The starting design is a 64-residue minibinder that rests two helices against a HIT family protein from an Ignavibacteria bacterium.

Target sequence: MSAKEKNFCGICESIELIGKNKHRFFVAELETGYIILGDRQYFRGYTVFLCKKHVTELHLLEKNFREKYFKELCFVSEAVYNCFLPHKLNYEILGNIYPHLHCHIFPRYPDDPGFKDPVWFKVSELAKSDKHIPGEDELQFLKNILLTELEKTKGIYIVNKVRF

Starting design: MDKEVRERFKKLEKLLLKLIKKAASSDDDPEGKSSFSRRYRRIAERMFERNGLDFKEAIKEAMK

Co-folded model of the target and the binder:
Amino acid sequence: MSAKEKNFCGICESIELIGKNKHRFFVAELETGYIILGDRQYFRGYTVFLCKKHVTELHLLEKNFREKYFKELCFVSEAVYNCFLPHKLNYEILGNIYPHLHCHIFPRYPDDPGFKDPVWFKVSELAKSDKHIPGEDELQFLKNILLTELEKTKGIYIVNKVRF
Amino acid sequence: MDKEVRERFKKLEKLLLKLIKKAASSDDDPEGKSSFSRRYRRIAERMFERNGLDFKEAIKEAMK
């Protein structure tokens, strides 16, 4: 992968910020990926699992790494579910804008407007507003509770974690 | 319980109190604020229970 192509990747840029301890939404690093909170918390507990490898598709990952990535995604899902108490989790591996592999995890609650609709129309609308960007106290609260559940998840190995 | 986790929950008590006070002082949409505050309260109560801690006692201590 050329340096120019890496510079056009927002996921690689997020990973670089995490390495510099400058990513505001970073929660924890696992062996295959990074856990960050979404920058809008309309869907409370919205979390993203970034893949460490800059590949566009699941089948392009080396087999052992791919299996571990999914195992770790399940650990993240358990923590998000136990932490945020959703009725349902929605998983999205899309990537039309940033093809670098990453999975969105959206907690869904039946009393939210548009609960039965897919999240992406609402996500696009939310990106145009600051209303649901968490303040520092809220962000610290969300990071702490998610990190606590991650640490309780059996089988997980946390390489690095946010400091408070 | 692990010392690090216990210290984390002491910080969570303070943060939760700040968030509850902020929501209570707003004169905005009561349904949105009420739903928001209830969800965070329930999340915190669940987290204290899962860690063997008494949420009501923890809030009482944090208010001193």
């Amino acid at each position: 992968m050329s340096a120019k192509e890496k510079n056009f990747c927002g996921i690689c840029e997020s990973i670089e910020l995490i390495g510099k301890n400058k990513h505001r939404f970073f929660v924890a690093e696992l062996e295959t990926g990074y856990i960050i909170l979404g920058d809008r918390q309309y869907f409370r507990g919205y979390t993203v699992f970034l893949c460490k490898k800059h590949v566009t598709e699941l089948h392009l990952l080396e087999k052992n790494f791919r299996e571990k990535y999914f195992k770790e995604l399940c650990f993240v899902s358990e923590a998000v579910y136990n932490c945020f108490l959703p009725h349902k989790l929605n998983y999205e591996i899309l990537g039309n804008i940033y093809p670098h592999l990453h999975c969105h995890i959206f907690p869904r609650y039946p009393d939210d407007p548009g609960f039965k609709d897919p999240v992406w129309f609402k996500v696009s609308e939310l990106a145009k507003s600051d209303k649901h960007i968490p303040g520092e106290d809220e962000l610290q609260f969300l990071k702490n509770i998610l990190l606590t559940e991650l640490e309780k998840t059996k089988g997980i190995y946390i390489v690095n974690k946010v400091r408070f | 319980m692990d010392k690090e986790v216990r210290e984390r929950f002491k910080k969570l008590e303070k943060l939760l109190l700040k968030l509850i006070k902020k929501a209570a002082s707003s004169d905005d949409d009561p349904e949105g604020k009420s739903s928001f505050s209830r969800r965070y309260r329930r999340i915190a109560e669940r987290m204290f229970e899962r860690n063997g801690l008494d949420f009501k006692e923890a809030i009482k201590e944090a208010m001193k």

On the binder's first helix, L12, L15, L16 and L19 gather around target F141, while R8 reaches target T148 and E151. On the second, Y40, I43 and M47 extend this largely nonpolar patch, flanked by R39 and R50, which pair with target acids.

Each candidate makes one or two swaps in the reference, the best design so far. All structures and binding effects here are computed, and none has been checked by experiment.

## Candidate 1: R8W and R50N

If R8W and R50N are tested together, they should come out behind the reference. Binder R8, on the first helix, hydrogen-bonds to target T148 and forms a salt bridge with E151, while R50, on the second, bridges to target E149. Neither replacement is charged, so losing these pairings may be the cost. The model finds no reliable placement, and the two effects cannot be separated.

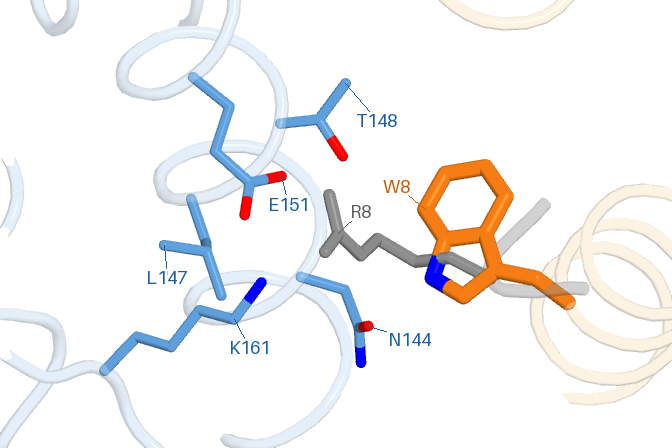
R8W beside target N144, L147, T148, E151 and K161, with the old side chain gray, the new one orange and target residues blue. In every panel, a dashed line is a polar contact in that particular model; the text follows the consensus of the predictions, so the two can differ.

## Candidate 2: R39H

R39H seems not to matter for predicted binding. The binder's arginine bridges to target D111 and D112 but sits near the like-charged R44. Histidine gives up those bridges, keeps touching target Y109, and hydrogen-bonds to R44 and the backbone of F84. Gains and losses plausibly cancel.

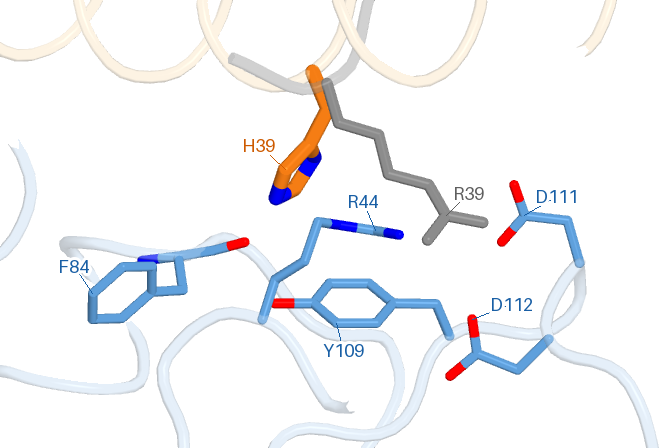
R39H with target R44, F84, Y109, D111 and D112.

## Candidate 3: S35Y and F36Y

The prediction for S35Y with F36Y is a neutral change. Both second-helix positions start with little target contact. Y35 now hydrogen-bonds to target R44 and D112, Y36 does so to target H132, and both rings lean on R44. Extra contacts need not bring a gain, perhaps because these polar groups already bond well with water.

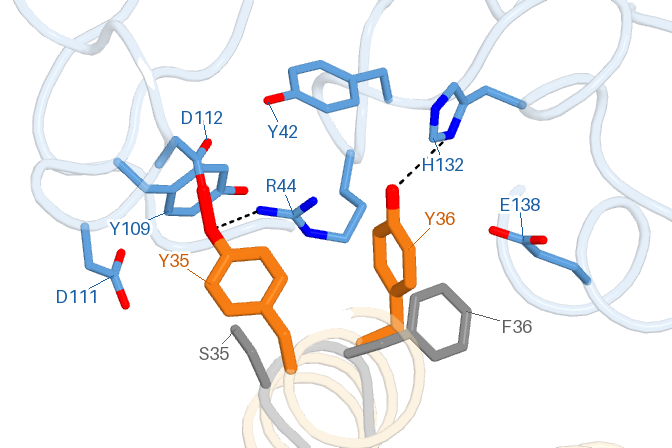
S35Y and F36Y near target R44, D111, D112 and H132.

## Candidate 4: R39H and R50K

R39H with R50K should finish level with the reference. Binder H39 again trades its salt bridges for a bond to the backbone of target F84. K50 keeps the bridge to target E149 but drops arginine's backbone bond to K152. Since R39H alone is neutral, lysine appears an adequate substitute at 50.

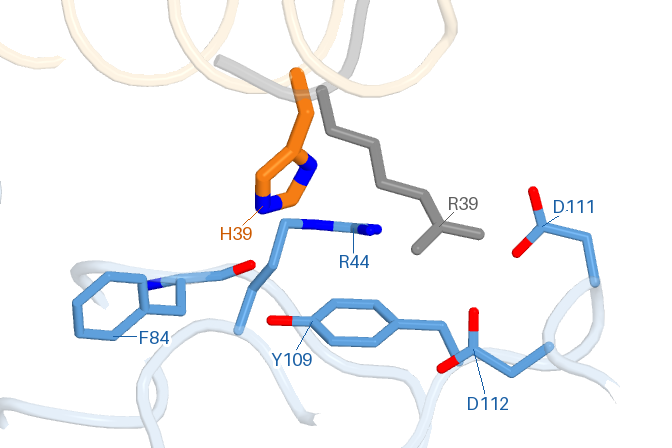
R39H with target R44, F84, Y109, D111 and D112.

## Candidate 5: L16E

L16E seems to hurt binding in the model. Binder L16 lies against the ring of target F141, and with glutamate there the complex has no dependable arrangement. The likely reason is that burying an unpaired charge in a nonpolar patch is costly.

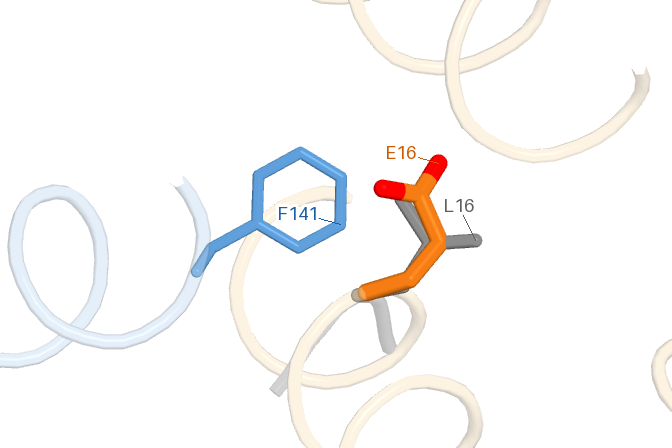
L16E next to target F141.

## Candidate 6: L15S

L15S is computed to be a neutral change. The first-helix leucine touches target D137, Q140 and F141, whereas serine reaches only D137. Binder I43 and A44 pick up contact with F141, which may compensate. Position 15 appears not to need a large nonpolar side chain.

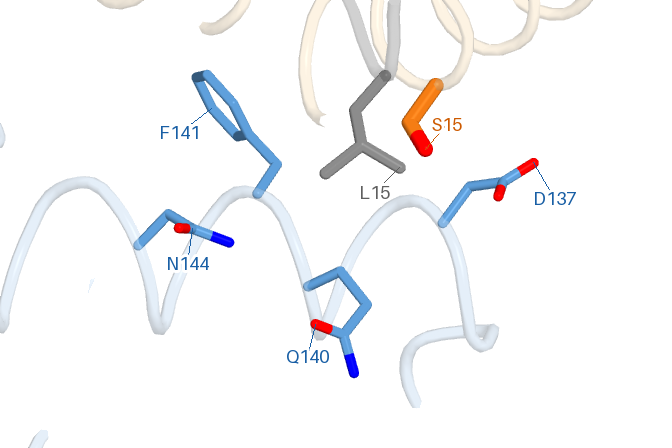
L15S with target D137, Q140, F141 and N144.

## Candidate 7: L15Y and M47L

L15Y with M47L is expected to fall behind the reference. Binder M47 stretches along target I145, T148 and E149, and branched leucine may fit there less well. Alternatively, tyrosine may be too bulky beside target Q140 and F141. With no trustworthy model of the complex, either could be responsible.

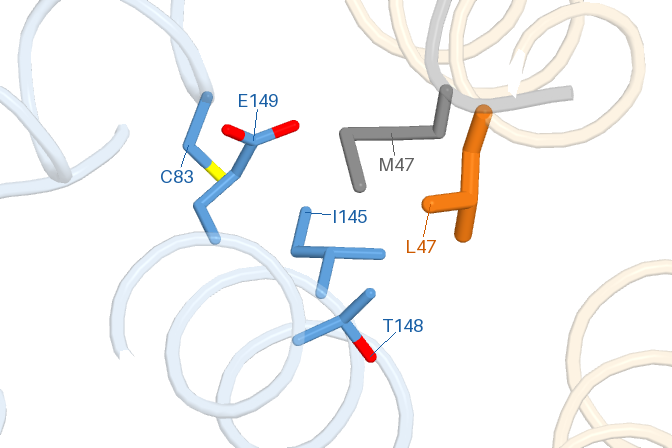
M47L with target C83, I145, T148 and E149.

## Candidate 8: R8Q

R8Q on its own looks harmful to predicted binding, and the binder's position becomes uncertain. Glutamine can hydrogen-bond, but it is shorter than arginine and cannot form the salt bridge to target E151. Arginine's reach and charge both plausibly count here.

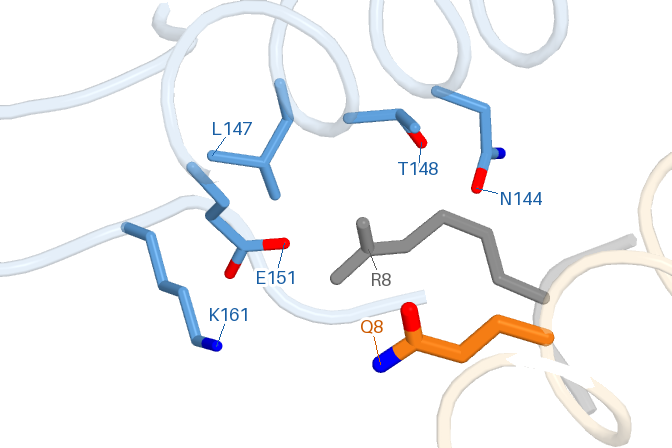
R8Q with target N144, L147, T148, E151 and K161.

## Candidate 9: E4K and N51F

The forecast for E4K with N51F is a setback. Binder E4, early in the first helix, bridges to target K161, so lysine could turn attraction into repulsion. N51, at the end of the second helix, only grazes target T148 and K152. The charge reversal is a reasonable suspect, but no clear binding geometry emerges to confirm it.

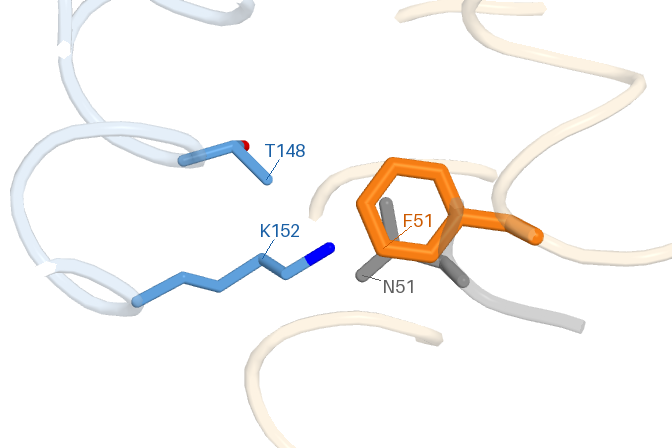
N51F near target T148 and K152.

## Candidate 10: S35K and R39H

If S35K and R39H are tested together, they should come out far ahead of the reference. Binder S35 scarcely reaches target D111, but K35 forms a salt bridge with D112, despite the nearby positive R44. One turn along, H39 bonds to the backbone of target F84 and touches Y109. Binder I43 also gains contact with target C83 and I145.

R39H alone is neutral, so adding lysine makes the difference, although S35K is never tried without histidine. The pair may divide the work, with K35 serving the acidic loop and H39 the backbone. Both swaps enter the new reference.

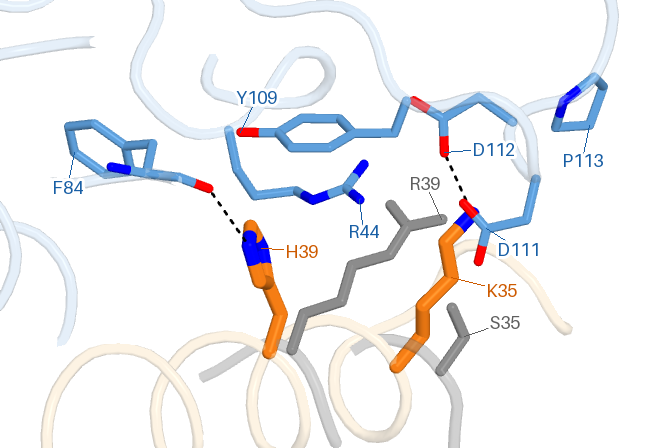
S35K and R39H with target R44, F84, Y109, D111 and D112.

## Candidate 11: R8L and I43F

R8L with I43F seems to hurt modeled binding badly. Binder L8 retains only a contact with target N144, losing the bonds to T148 and E151. On the second helix, F43 touches more target residues than isoleucine does, including F141 and L142, but H39 loses its backbone bond. The result fits the earlier losses at position 8, though crowding by the new ring may contribute.

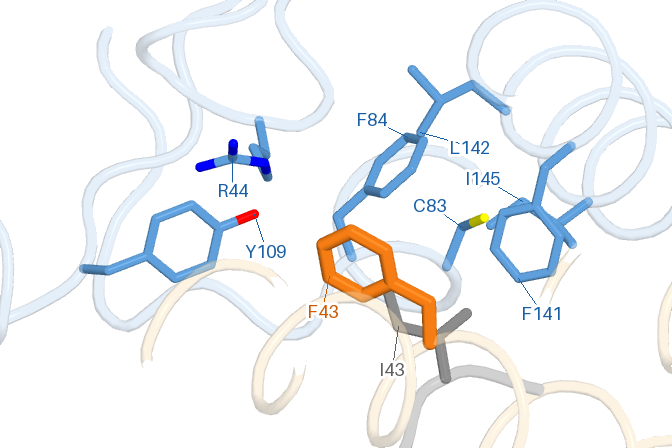
I43F among target R44, C83, F84, F141, L142 and I145.

## Candidate 12: L12I

L12I is a predicted improvement. At the heart of the first helix's binding face, isoleucine meets the same target residues as leucine: F141, N144 and I145. The contacts therefore do not explain the gain, though branching closer to the backbone may give a snugger fit. L12I joins S35K and R39H in the reference.

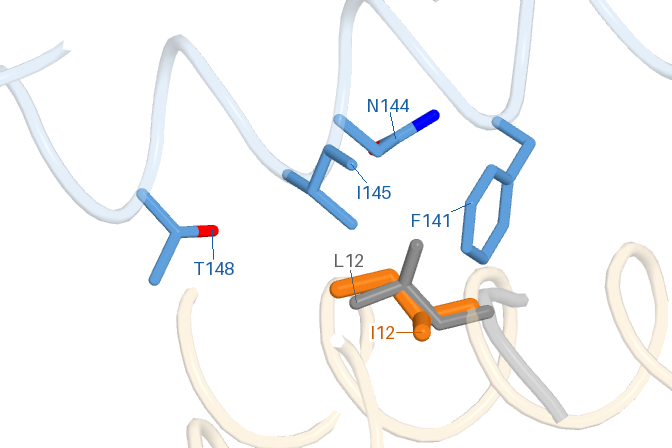
L12I with target F141, N144, I145 and T148.

## Candidate 13: F36Y

F36Y should come out even with the reference. Binder F36 now rests against target Y42 and R44. Tyrosine keeps both contacts and adds a hydrogen bond to the Y42 backbone, while binder K35 loses a bridge to target D111. The extra hydroxyl appears to be tolerated without a net benefit.

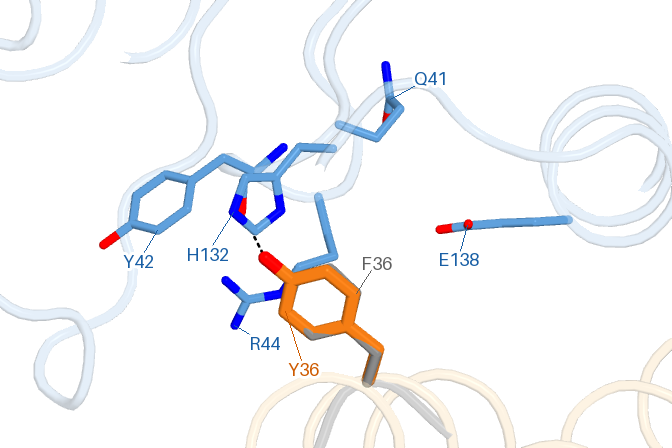
F36Y near target Q41, Y42 and R44.

## Candidate 14: K18R and A44L

K18R with A44L seems to weaken binding in the model. On the first helix, R18 turns a simple contact with target D137 into a salt bridge. On the second, binder L44 presses on target F141, which alanine only brushes. Meanwhile, binder F36 and Y40 lose contact with target Y42 and R44, respectively, suggesting that the helix is displaced.

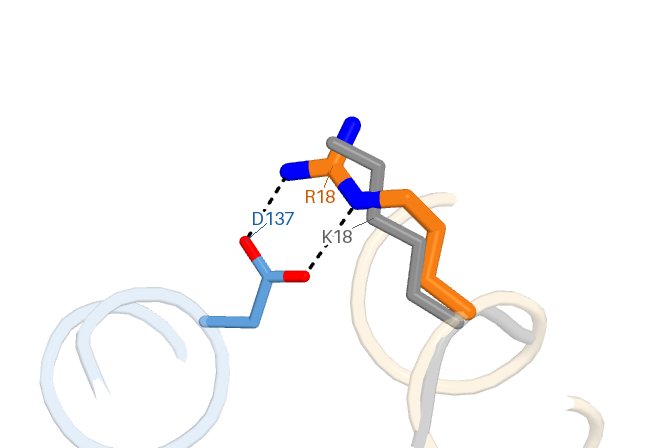
K18R beside target D137.

## Candidate 15: A44M

For A44M, the computed result is a large setback. Methionine also reaches target F141, and the same F36 and Y40 contacts disappear, along with binder K35's bond to the backbone of target D111. Binder position 44 probably has too little room, so a larger side chain disturbs its neighbors' fit.

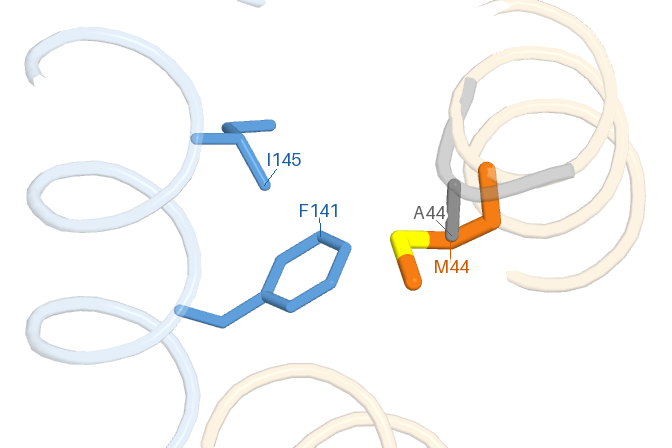
A44M with target F141 and I145.

## Candidate 16: F9L and E31D

F9L with E31D is expected to trail the reference. D31, in the binder's connecting loop, gains a salt bridge with target K131. On the first helix, however, L9 loses phenylalanine's contact with target T148, and neighboring R8 loses its hydrogen bond there. The ring may help seat R8, but neither swap is tested alone.

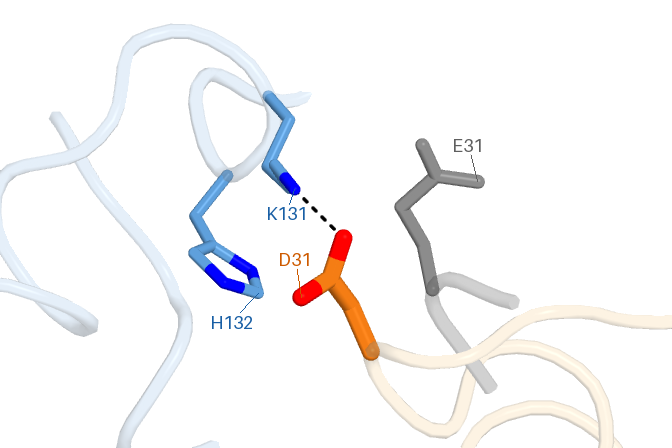
E31D near target K131 and H132.

## Candidate 17: K11S

K11S appears to make no difference to predicted binding. This first-helix lysine only skims target N144 and F164, and serine stays in faint contact with N144. So marginal a position probably has little to lose.

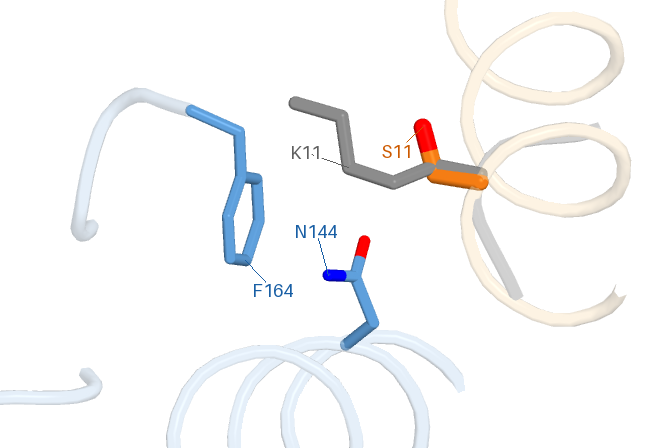
K11S near target N144 and F164.

## Candidate 18: N51Y

N51Y amounts to a neutral change in the calculation. The binder's asparagine hardly meets target K152, whereas tyrosine lies against both K152 and T148. Contact at this rim seems to add little. Tolerance of a ring here also points toward E4K as the trouble in candidate 9, though that involves a different ring and reference.

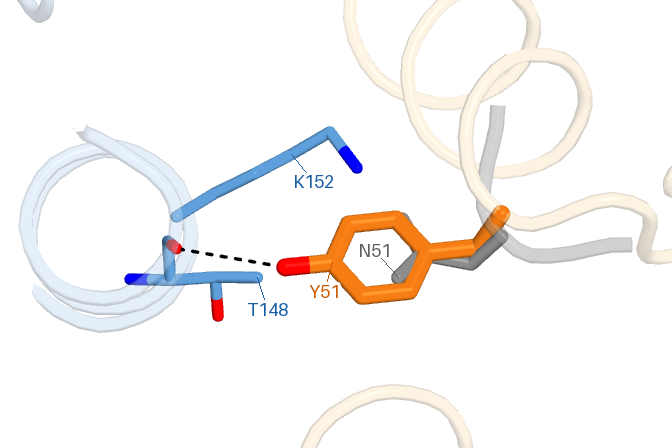
N51Y with target T148 and K152.

## Candidate 19: K18R

K18R alone should stay level with the reference. Binder R18 again bridges to target D137, while K35 loses its bridge to target D111, with no net gain. This makes A44L the likely cause of candidate 14's decline, in keeping with A44M.

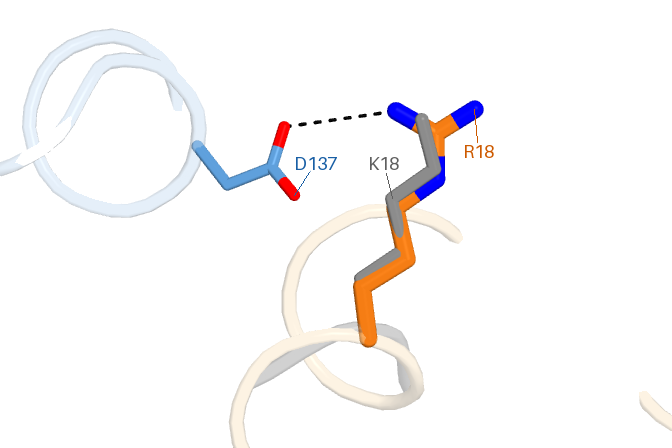
K18R beside target D137.

## The final design

The best design is candidate 12, carrying L12I, S35K and R39H. It is predicted to bind far better than the start, and its interface is modeled with confidence.

Final sequence: MDKEVRERFKKIEKLLLKLIKKAASSDDDPEGKSKFSRHYRRIAERMFERNGLDFKEAIKEAMK

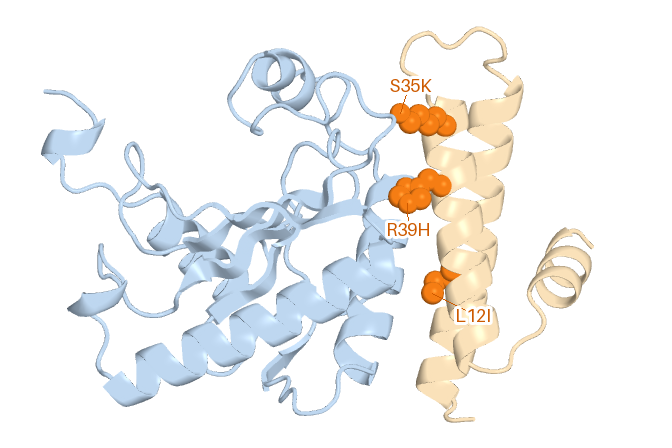
The final complex, with the target pale blue, the binder pale orange and side chains that differ from the start as orange spheres.

## What this target wants

The predictions favor a closely fitted nonpolar center around target F141 and I145. Binder I12 and L16 supply it together with L19, Y40, I43 and M47, and a small alanine suits binder position 44.

Around that center, they favor specific polar partners: binder R8 for target T148 and E151, and K35 for the D111 and D112 loop, combined with H39 for the F84 backbone. Binder E4, F9 and a positive residue at 50 look worth keeping, though that evidence comes from paired swaps.

The models argue against a negative charge at binder position 16, bulk at 44 and replacing R8. They tolerate the swaps tried singly at 11, 15, 18, 36 and 51, but none yields a predicted gain, even when it adds contacts.